Side-chain changes in a minibinder against a bacterial HicB-like antitoxin

The starting design is a 73-residue helical minibinder, modelled with its first and third helices lying against a bacterial protein that contains a HicB-like antitoxin domain. All structures and binding effects here are computed, and none is measured experimentally.

Target sequence: MKKEQFTVYIEQDEDGMFIGSIPAVPSCHAEGKTQVEMLKNLDEVLELCLRNVNKKEIMKTKFIGIQNLEFSHA

Starting design: MSEEVRALAEAASILIDYAPDTEEGLEAKEALLEAVEELAEEVEDEEDRRDLSAIRNPLRVKIRRYKKALRRQ

Computed backbone of the complex, before any changes:
């Protein structure tokens, strides 16, 4: 069982494709037609990144939360 | 992971993180994606195939995003 947790940022683009990224891990992105498919792909990408990239390059920050800010600029 | 697969993974990471969002950057990513796909058809090792499949994902994300930006111009 994995002991590390990574926060995934999930978006859906204008074509309906789900796009996931892990902010703490550089280059860790995946897409899929469903969230389940995207997350499966992302897990494979994450495993590759962790094996191939020195973990020292992974950001050592703690996820606290997400907030939305509204901004109006004319 | 074979040396060849590792080299492709490292090249992909560099292009994803550092290549500019220009036509040259897009062409580089597409060329690398093609090389990854070609190698994936040749390798027999299951771990290498899985790694090559994983390399494709972030390349596709960046390629699609750039092409969409071009259509808005």
């Amino acid at each position: 069982m994995k002991k590390e947790q990574f926060t995934v940022y999930i978006e859906q683009d204008e074509d309906g494709m789900f796009i996931g990224s892990i902010p703490a891990v550089p280059s860790c992105h995946a897409e899929g037609k469903t969230q389940v498919e995207m997350l499966k792909n992302l897990d494979e990408v994450l495993e590759l990144c962790l094996r191939n990239v020195n973990k020292k390059e992974i950001m050592k920050t703690k996820f606290i939360g997400i907030q939305n800010l509204e901004f109006s600029h004319a | 992971m074979s040396e060849e697969v590792r080299a492709l993974a490292e090249a992909a990471s560099i292009l994803i993180d550092y290549a500019p969002d220009t036509e040259e950057g897009l062409e580089a990513k597409e060329a690398l994606l093609e090389a990854v796909e070609e190698l994936a058809e040749e390798v027999e090792d299951e771990e290498d195939r899985r790694d090559l499949s994983a390399i494709r994902n972030p390349l596709r994300v960046k390629i699609r995003r750039y092409k969409k930006a071009l259509r808005r111009q």

Helix 3 supplies most of the interface. Binder D51, A54 and I55 rest against L48 in a target helix, with D51 also pairing with target R51. Binder N57, P58, V61 and K62 cover the target strand from H29 to E31, while binder R64, R65 and K68 meet an acidic patch that includes target E11, D13 and D15. From helix 1, binder S13, I16 and D17 gather around target loop residue S27. Each design below modifies the running best, initially the starting design, and its changes are carried forward only if the prediction improves.

The change M1->E is computed to be unfavorable. At the binder's N-terminus, methionine grazes target L48, R51 and N52, whereas glutamate makes no lasting contact. Losing this light touch may explain the result.

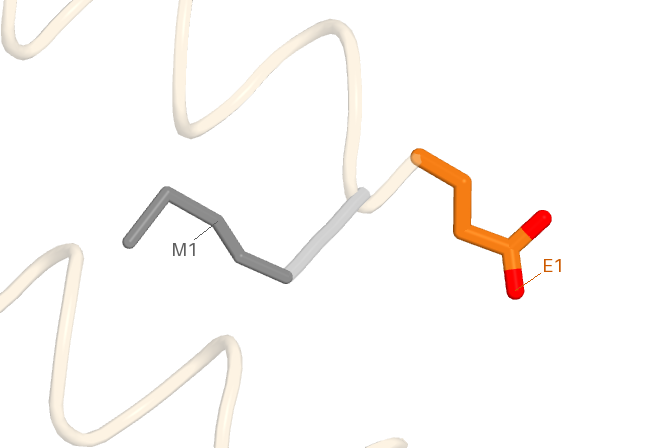
M1->E with the old binder overlaid on the new pose, the old side chain in gray and the new in orange; target residues, blue in close-ups, are too distant to appear here. In every panel, a dashed line is a polar contact in that particular model; the discussion ignores those that don't recur across predictions.

With R60->K, predicted binding is essentially unchanged. Both side chains only brush target E31 from helix 3, and both are positive, which probably makes them interchangeable in this setting. The binder retains R60.

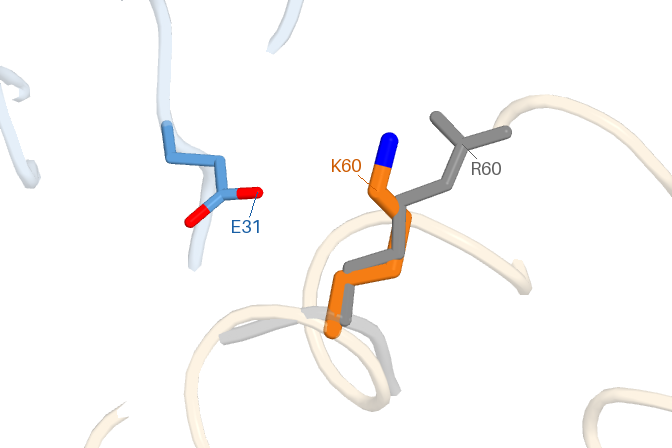
R60->K beside target E31.

A design combining M1->F, K62->Q and R64->Y is predicted to bind worse. It has no reliable pose, so its contacts are unknown. Beforehand, binder K62 lies against target H29, and binder R64 touches target M17 and forms salt bridges with D13, D15 and E31. Removing positive charge opposite these carboxylates is a plausible cost, although the changes cannot be separated.

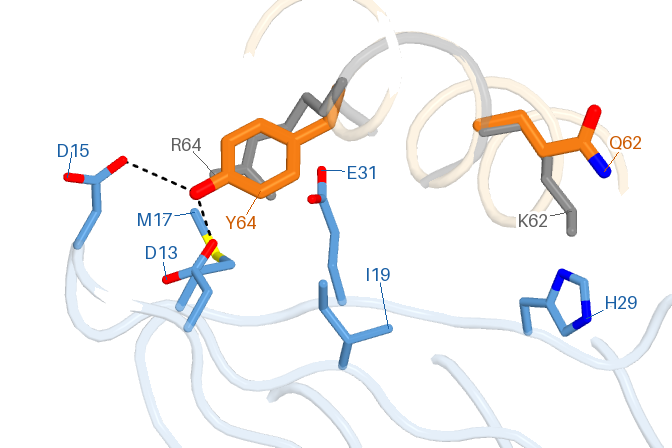
R64->Y and K62->Q with target D13, D15, M17, I19, H29 and E31.

Together, S53->Y, A54->L and V61->D underperform by a wide margin in silico, and the binder's placement becomes uncertain. Binder S53 is peripheral, but A54 fits against target E44, V45 and L48, and binder V61 covers target I19 and H29 to E31. Leucine may crowd the alanine site, while aspartate would bring negative charge to a partly nonpolar surface beside target E31.

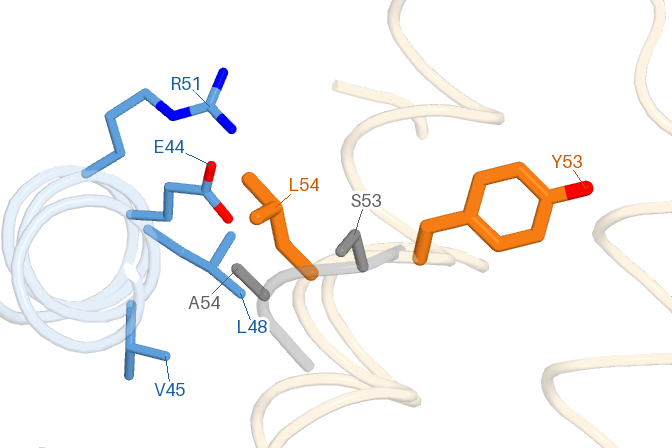
A54->L and S53->Y with target E44, V45, L48 and R51.

The combination of D17->N, A54->D and P58->A is expected to reduce affinity greatly. No dependable complex emerges. In the running best, binder D17 hydrogen-bonds to target S27, and binder P58 sits against target H29 and V45. An aspartate at binder position 54 could be repelled by target E44, and alanine offers less packing surface than proline, but neither effect is isolated.

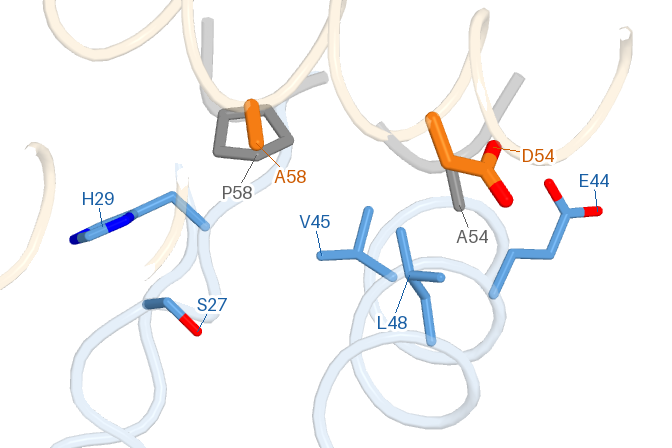
A54->D and P58->A with target S27, H29, E44, V45 and L48.

The design carrying R50->D, A54->N and I55->F is predicted to bind far worse, and its pose is unresolved. Originally, binder R50 skims target E47, while binder A54 and I55 share target L48. Every design that enlarges A54 has fared badly, which suggests limited room against the target helix, though each also contains other changes.

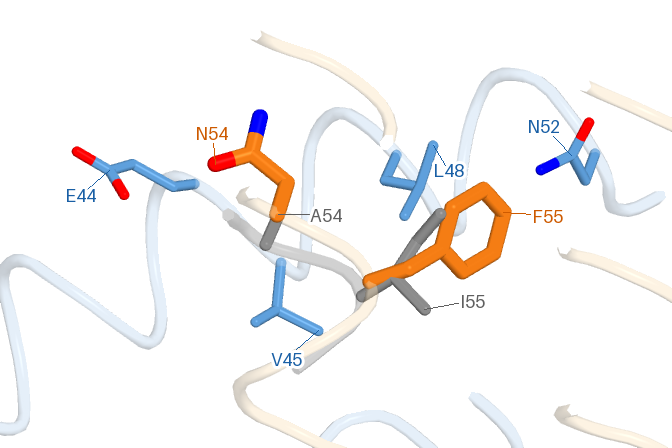
A54->N and I55->F with target E44, V45, L48 and N52.

R65->G is computed to be about neutral. The binder gives up its salt bridge to target E11, while another appears between binder R72 and target E14. The new pairing may compensate, or the original may contribute little. The change is not kept.

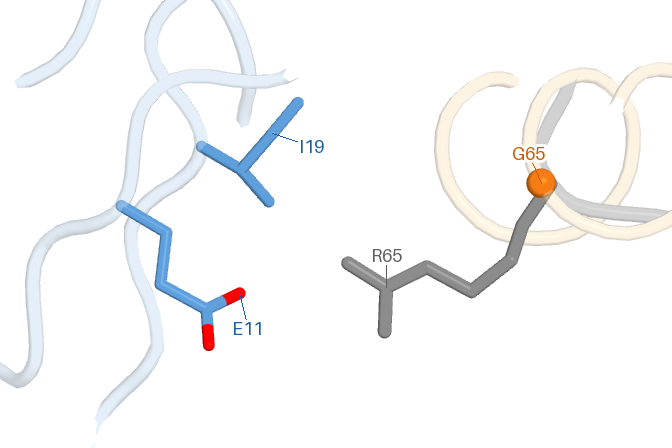
R65->G near target E11 and I19.

The pair S53->R and N57->Q is expected to enhance affinity, and this design becomes the running best. Like asparagine, binder Q57 lies against target A30, N41 and V45 and hydrogen-bonds to the backbone of E31. Binder R53 has no stable partner. Farther along, binder K68 and R72 gain salt bridges to target E14, and binder R64 loses its bridge to target E31. The longer amide may let helix 3 settle differently, but neither change can be credited alone.

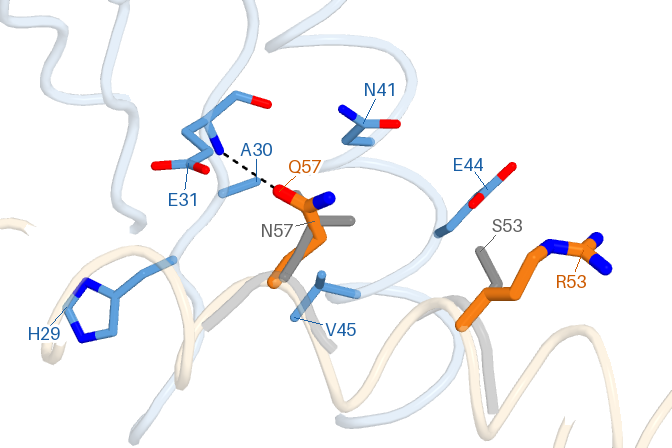
N57->Q and S53->R with target H29, A30, E31, N41, E44 and V45.

Introducing Q57->R, R60->H and V61->W is computed to be unfavorable. Binder R57 gains a hydrogen bond to target N41 and a salt bridge to E44, but forfeits the bond to the backbone of target E31. Binder R60, salt-bridged to that glutamate in the running best, gives way to a hydrogen-bonding histidine. Tryptophan reaches target I19 and H29 but no longer A30 or E31, and binder A54 loses target V45. The bulkier residues may prevent the helix from seating closely.

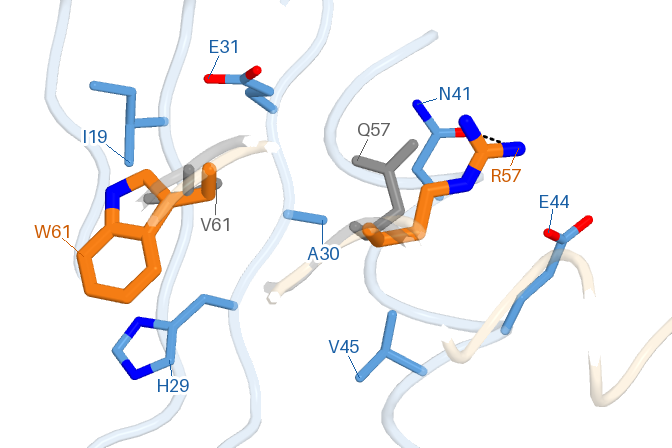
Q57->R and V61->W with target I19, H29, A30, E31, N41, E44 and V45.

On its own, M1->F underperforms the running best in silico. Phenylalanine does not maintain methionine's glancing contacts with target L48, R51 and N52. Since glutamate behaves similarly, a chain that is both flexible and nonpolar may suit this terminus, although such faint contacts are thin evidence.

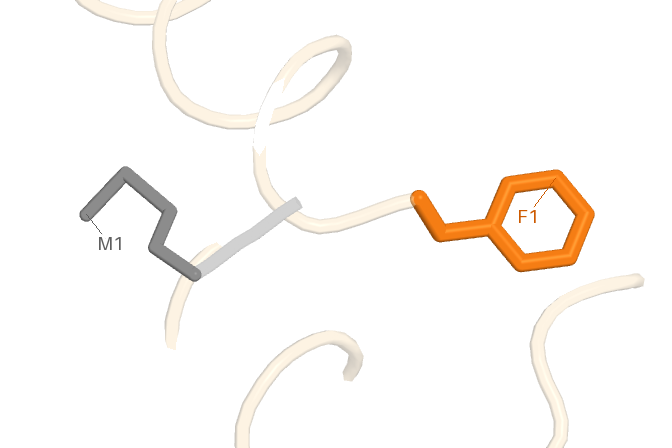
M1->F with the old binder overlaid on the new pose and no target residue near enough to draw.

With I16->V, the design is predicted to bind better and becomes the running best. Valine preserves the contact with target S27, and neighboring binder D17 now also presses against that serine and hydrogen-bonds to its backbone. Trimming the side chain by one carbon apparently lets helix 1 fit the target loop more closely.

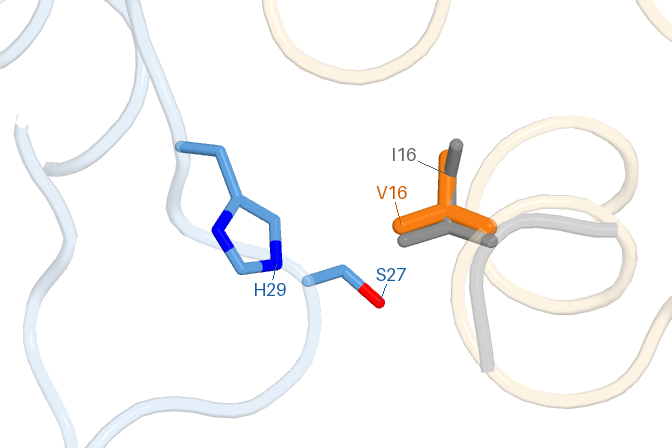
I16->V beside target S27 and H29.

E46->P leaves expected affinity about where it is and is not adopted. Neither residue holds a contact with the target, although binder R53 gains a salt bridge to target E44. Proline often disrupts helices, but it may be tolerated here because the position lies near the beginning of helix 3.

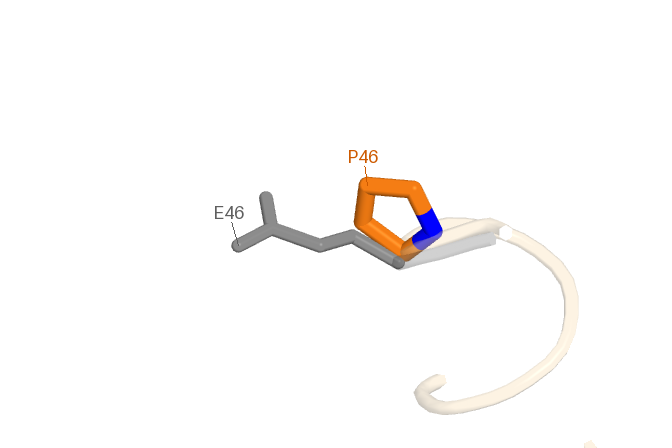
E46->P, with no target residue close enough to be shown.

The single change V61->K is computed to be strongly unfavorable. Valine sits against target I19, H29, A30 and E31, whereas the lysine design cannot be placed with confidence. Nearby E31 evidently does not make a positive charge welcome. Taken with the designs containing aspartate and tryptophan, this suggests that the site calls for a compact nonpolar side chain.

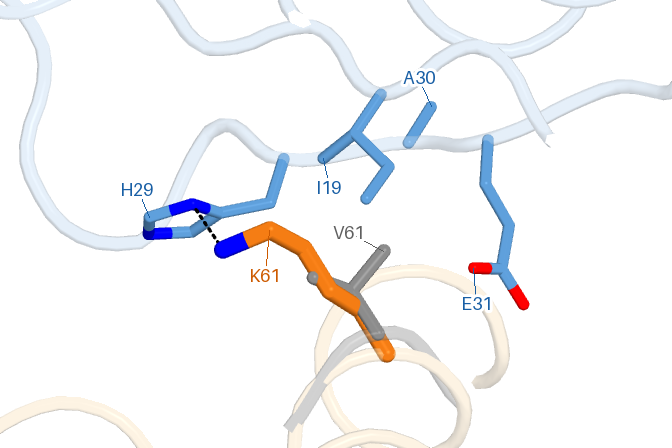
V61->K with target I19, H29, A30 and E31.

S13->Q with D17->E performs on a par with the running best in silico, and neither is carried forward. Glutamine trades serine's hydrogen bond to target S27 for loose contact with target P26 and S27. Glutamate preserves the interactions of aspartate with S27, and binder R53 pairs with target E44. These contacts may cover the loss.

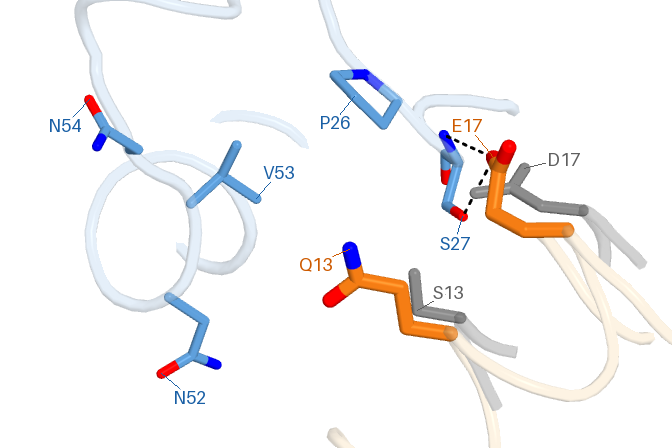
D17->E and S13->Q with target P26, S27, N52, V53 and N54.

A design with R56->A, K68->L and L70->V outperforms the running best in silico and replaces it. Binder L68 lacks lysine's salt bridge to target D15 but lies along target D13 and E14, presumably against their nonpolar portions. Binder positions 56 and 70 have no persistent target contact before or after. A close approach between binder R50 and target R51 also disappears, which may ease repulsion between like charges. The share of each change is unknown.

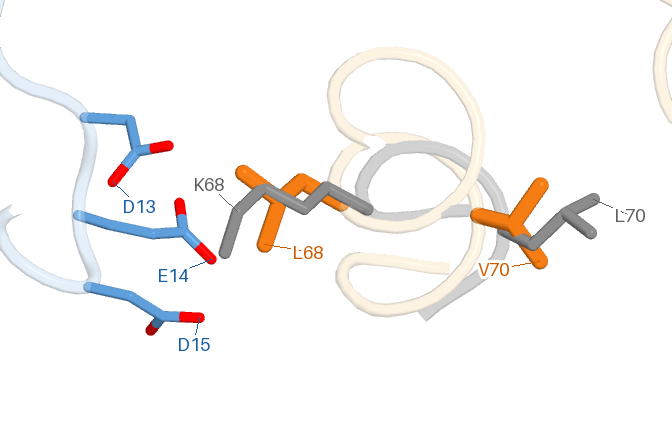
K68->L and L70->V with target D13, E14 and D15.

Combining E4->R, S13->L and A19->G is expected to reduce affinity. Leucine still touches target S27, but its side chain cannot hydrogen-bond as serine does, and binder K62 loses contact with target H29. Binder positions 4 and 19 do not engage the target, though they could act indirectly through charge or flexibility.

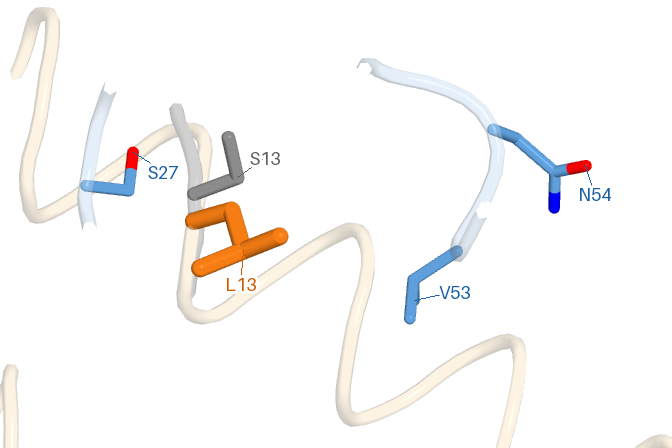
S13->L with target S27, V53 and N54.

Paired instead with E34->R, S13->L is predicted to bind worse than the running best. Binder position 34, in helix 2, stays off the interface. Packing again replaces the hydrogen bond to target S27, and binder D17 loses both its packing there and its bond to the S27 backbone. New contacts from binder R50 to target E47 and binder I55 to target L48 do not appear to compensate. Leucine is the likely common cause, although it is never tested alone.

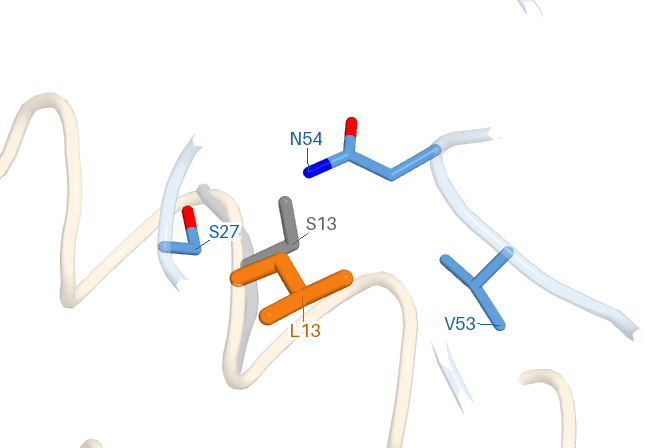
S13->L, in the design that also carries E34->R, with target S27, V53 and N54.

The set P58->N, K67->L and L68->K is computed to be highly unfavorable. Proline's packing against target S27, H29 and V45 gives way to hydrogen bonds with H29 and the backbones of S27 and H29. Binder D17 loosens its hold on target S27, and binder A54 leaves target E44. Binder K68 regains its bridge to target D15, binder E47 pairs with target R51, and binder position 67 remains unengaged. The added polar contacts seem a poor exchange for close packing, though the proline change is not isolated.

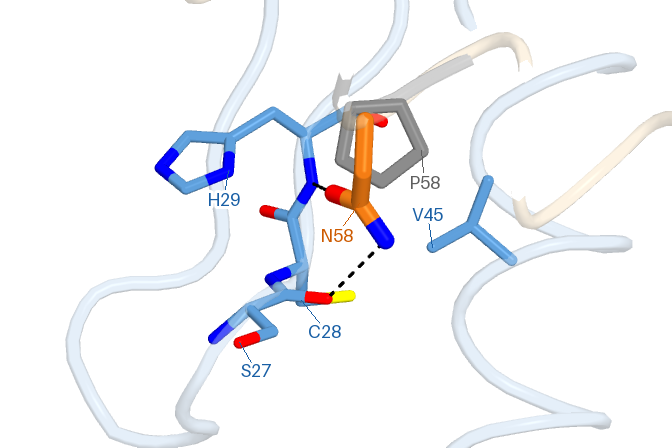
P58->N with target S27, C28, H29 and V45.

The best design overall carries I16->V, S53->R, R56->A, N57->Q, K68->L and L70->V. It is predicted to bind far better than the starting design, and its interface is modelled with confidence.

Final design: MSEEVRALAEAASILVDYAPDTEEGLEAKEALLEAVEELAEEVEDEEDRRDLRAIAQPLRVKIRRYKLAVRRQ

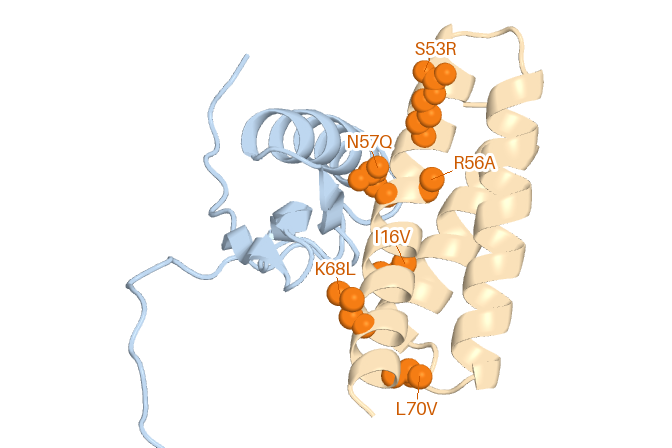
The whole final complex, with the target in pale blue, the binder in pale orange and the side chains that differ from the start as orange spheres.

The predictions favor a binder whose third helix presents compact nonpolar side chains: A54 against target E44, V45 and L48, P58 against target S27, H29 and V45, and V61 against target I19 and H29 to E31. The evidence is most direct for V61, since the other two are only changed in combinations. Beside them, an amide at binder position 57, glutamine in the best design, bonds to the backbone of target E31. In helix 1, valine is favored over isoleucine at position 16, with polar residues at 13 and 17 facing target S27.

Around this center, the favored design matches charges. Binder D51 meets target R51, and binder R60, R64, R71 and R72 meet the acidic surface of target D13, E14, D15 and E31. Not every salt bridge seems necessary, since binder R65 is replaceable and leucine serves at position 68. The predictions argue against charge or bulk at binder positions 54 and 61, leucine at 13, glutamate or phenylalanine in place of M1, and giving up central packing for additional polar contacts.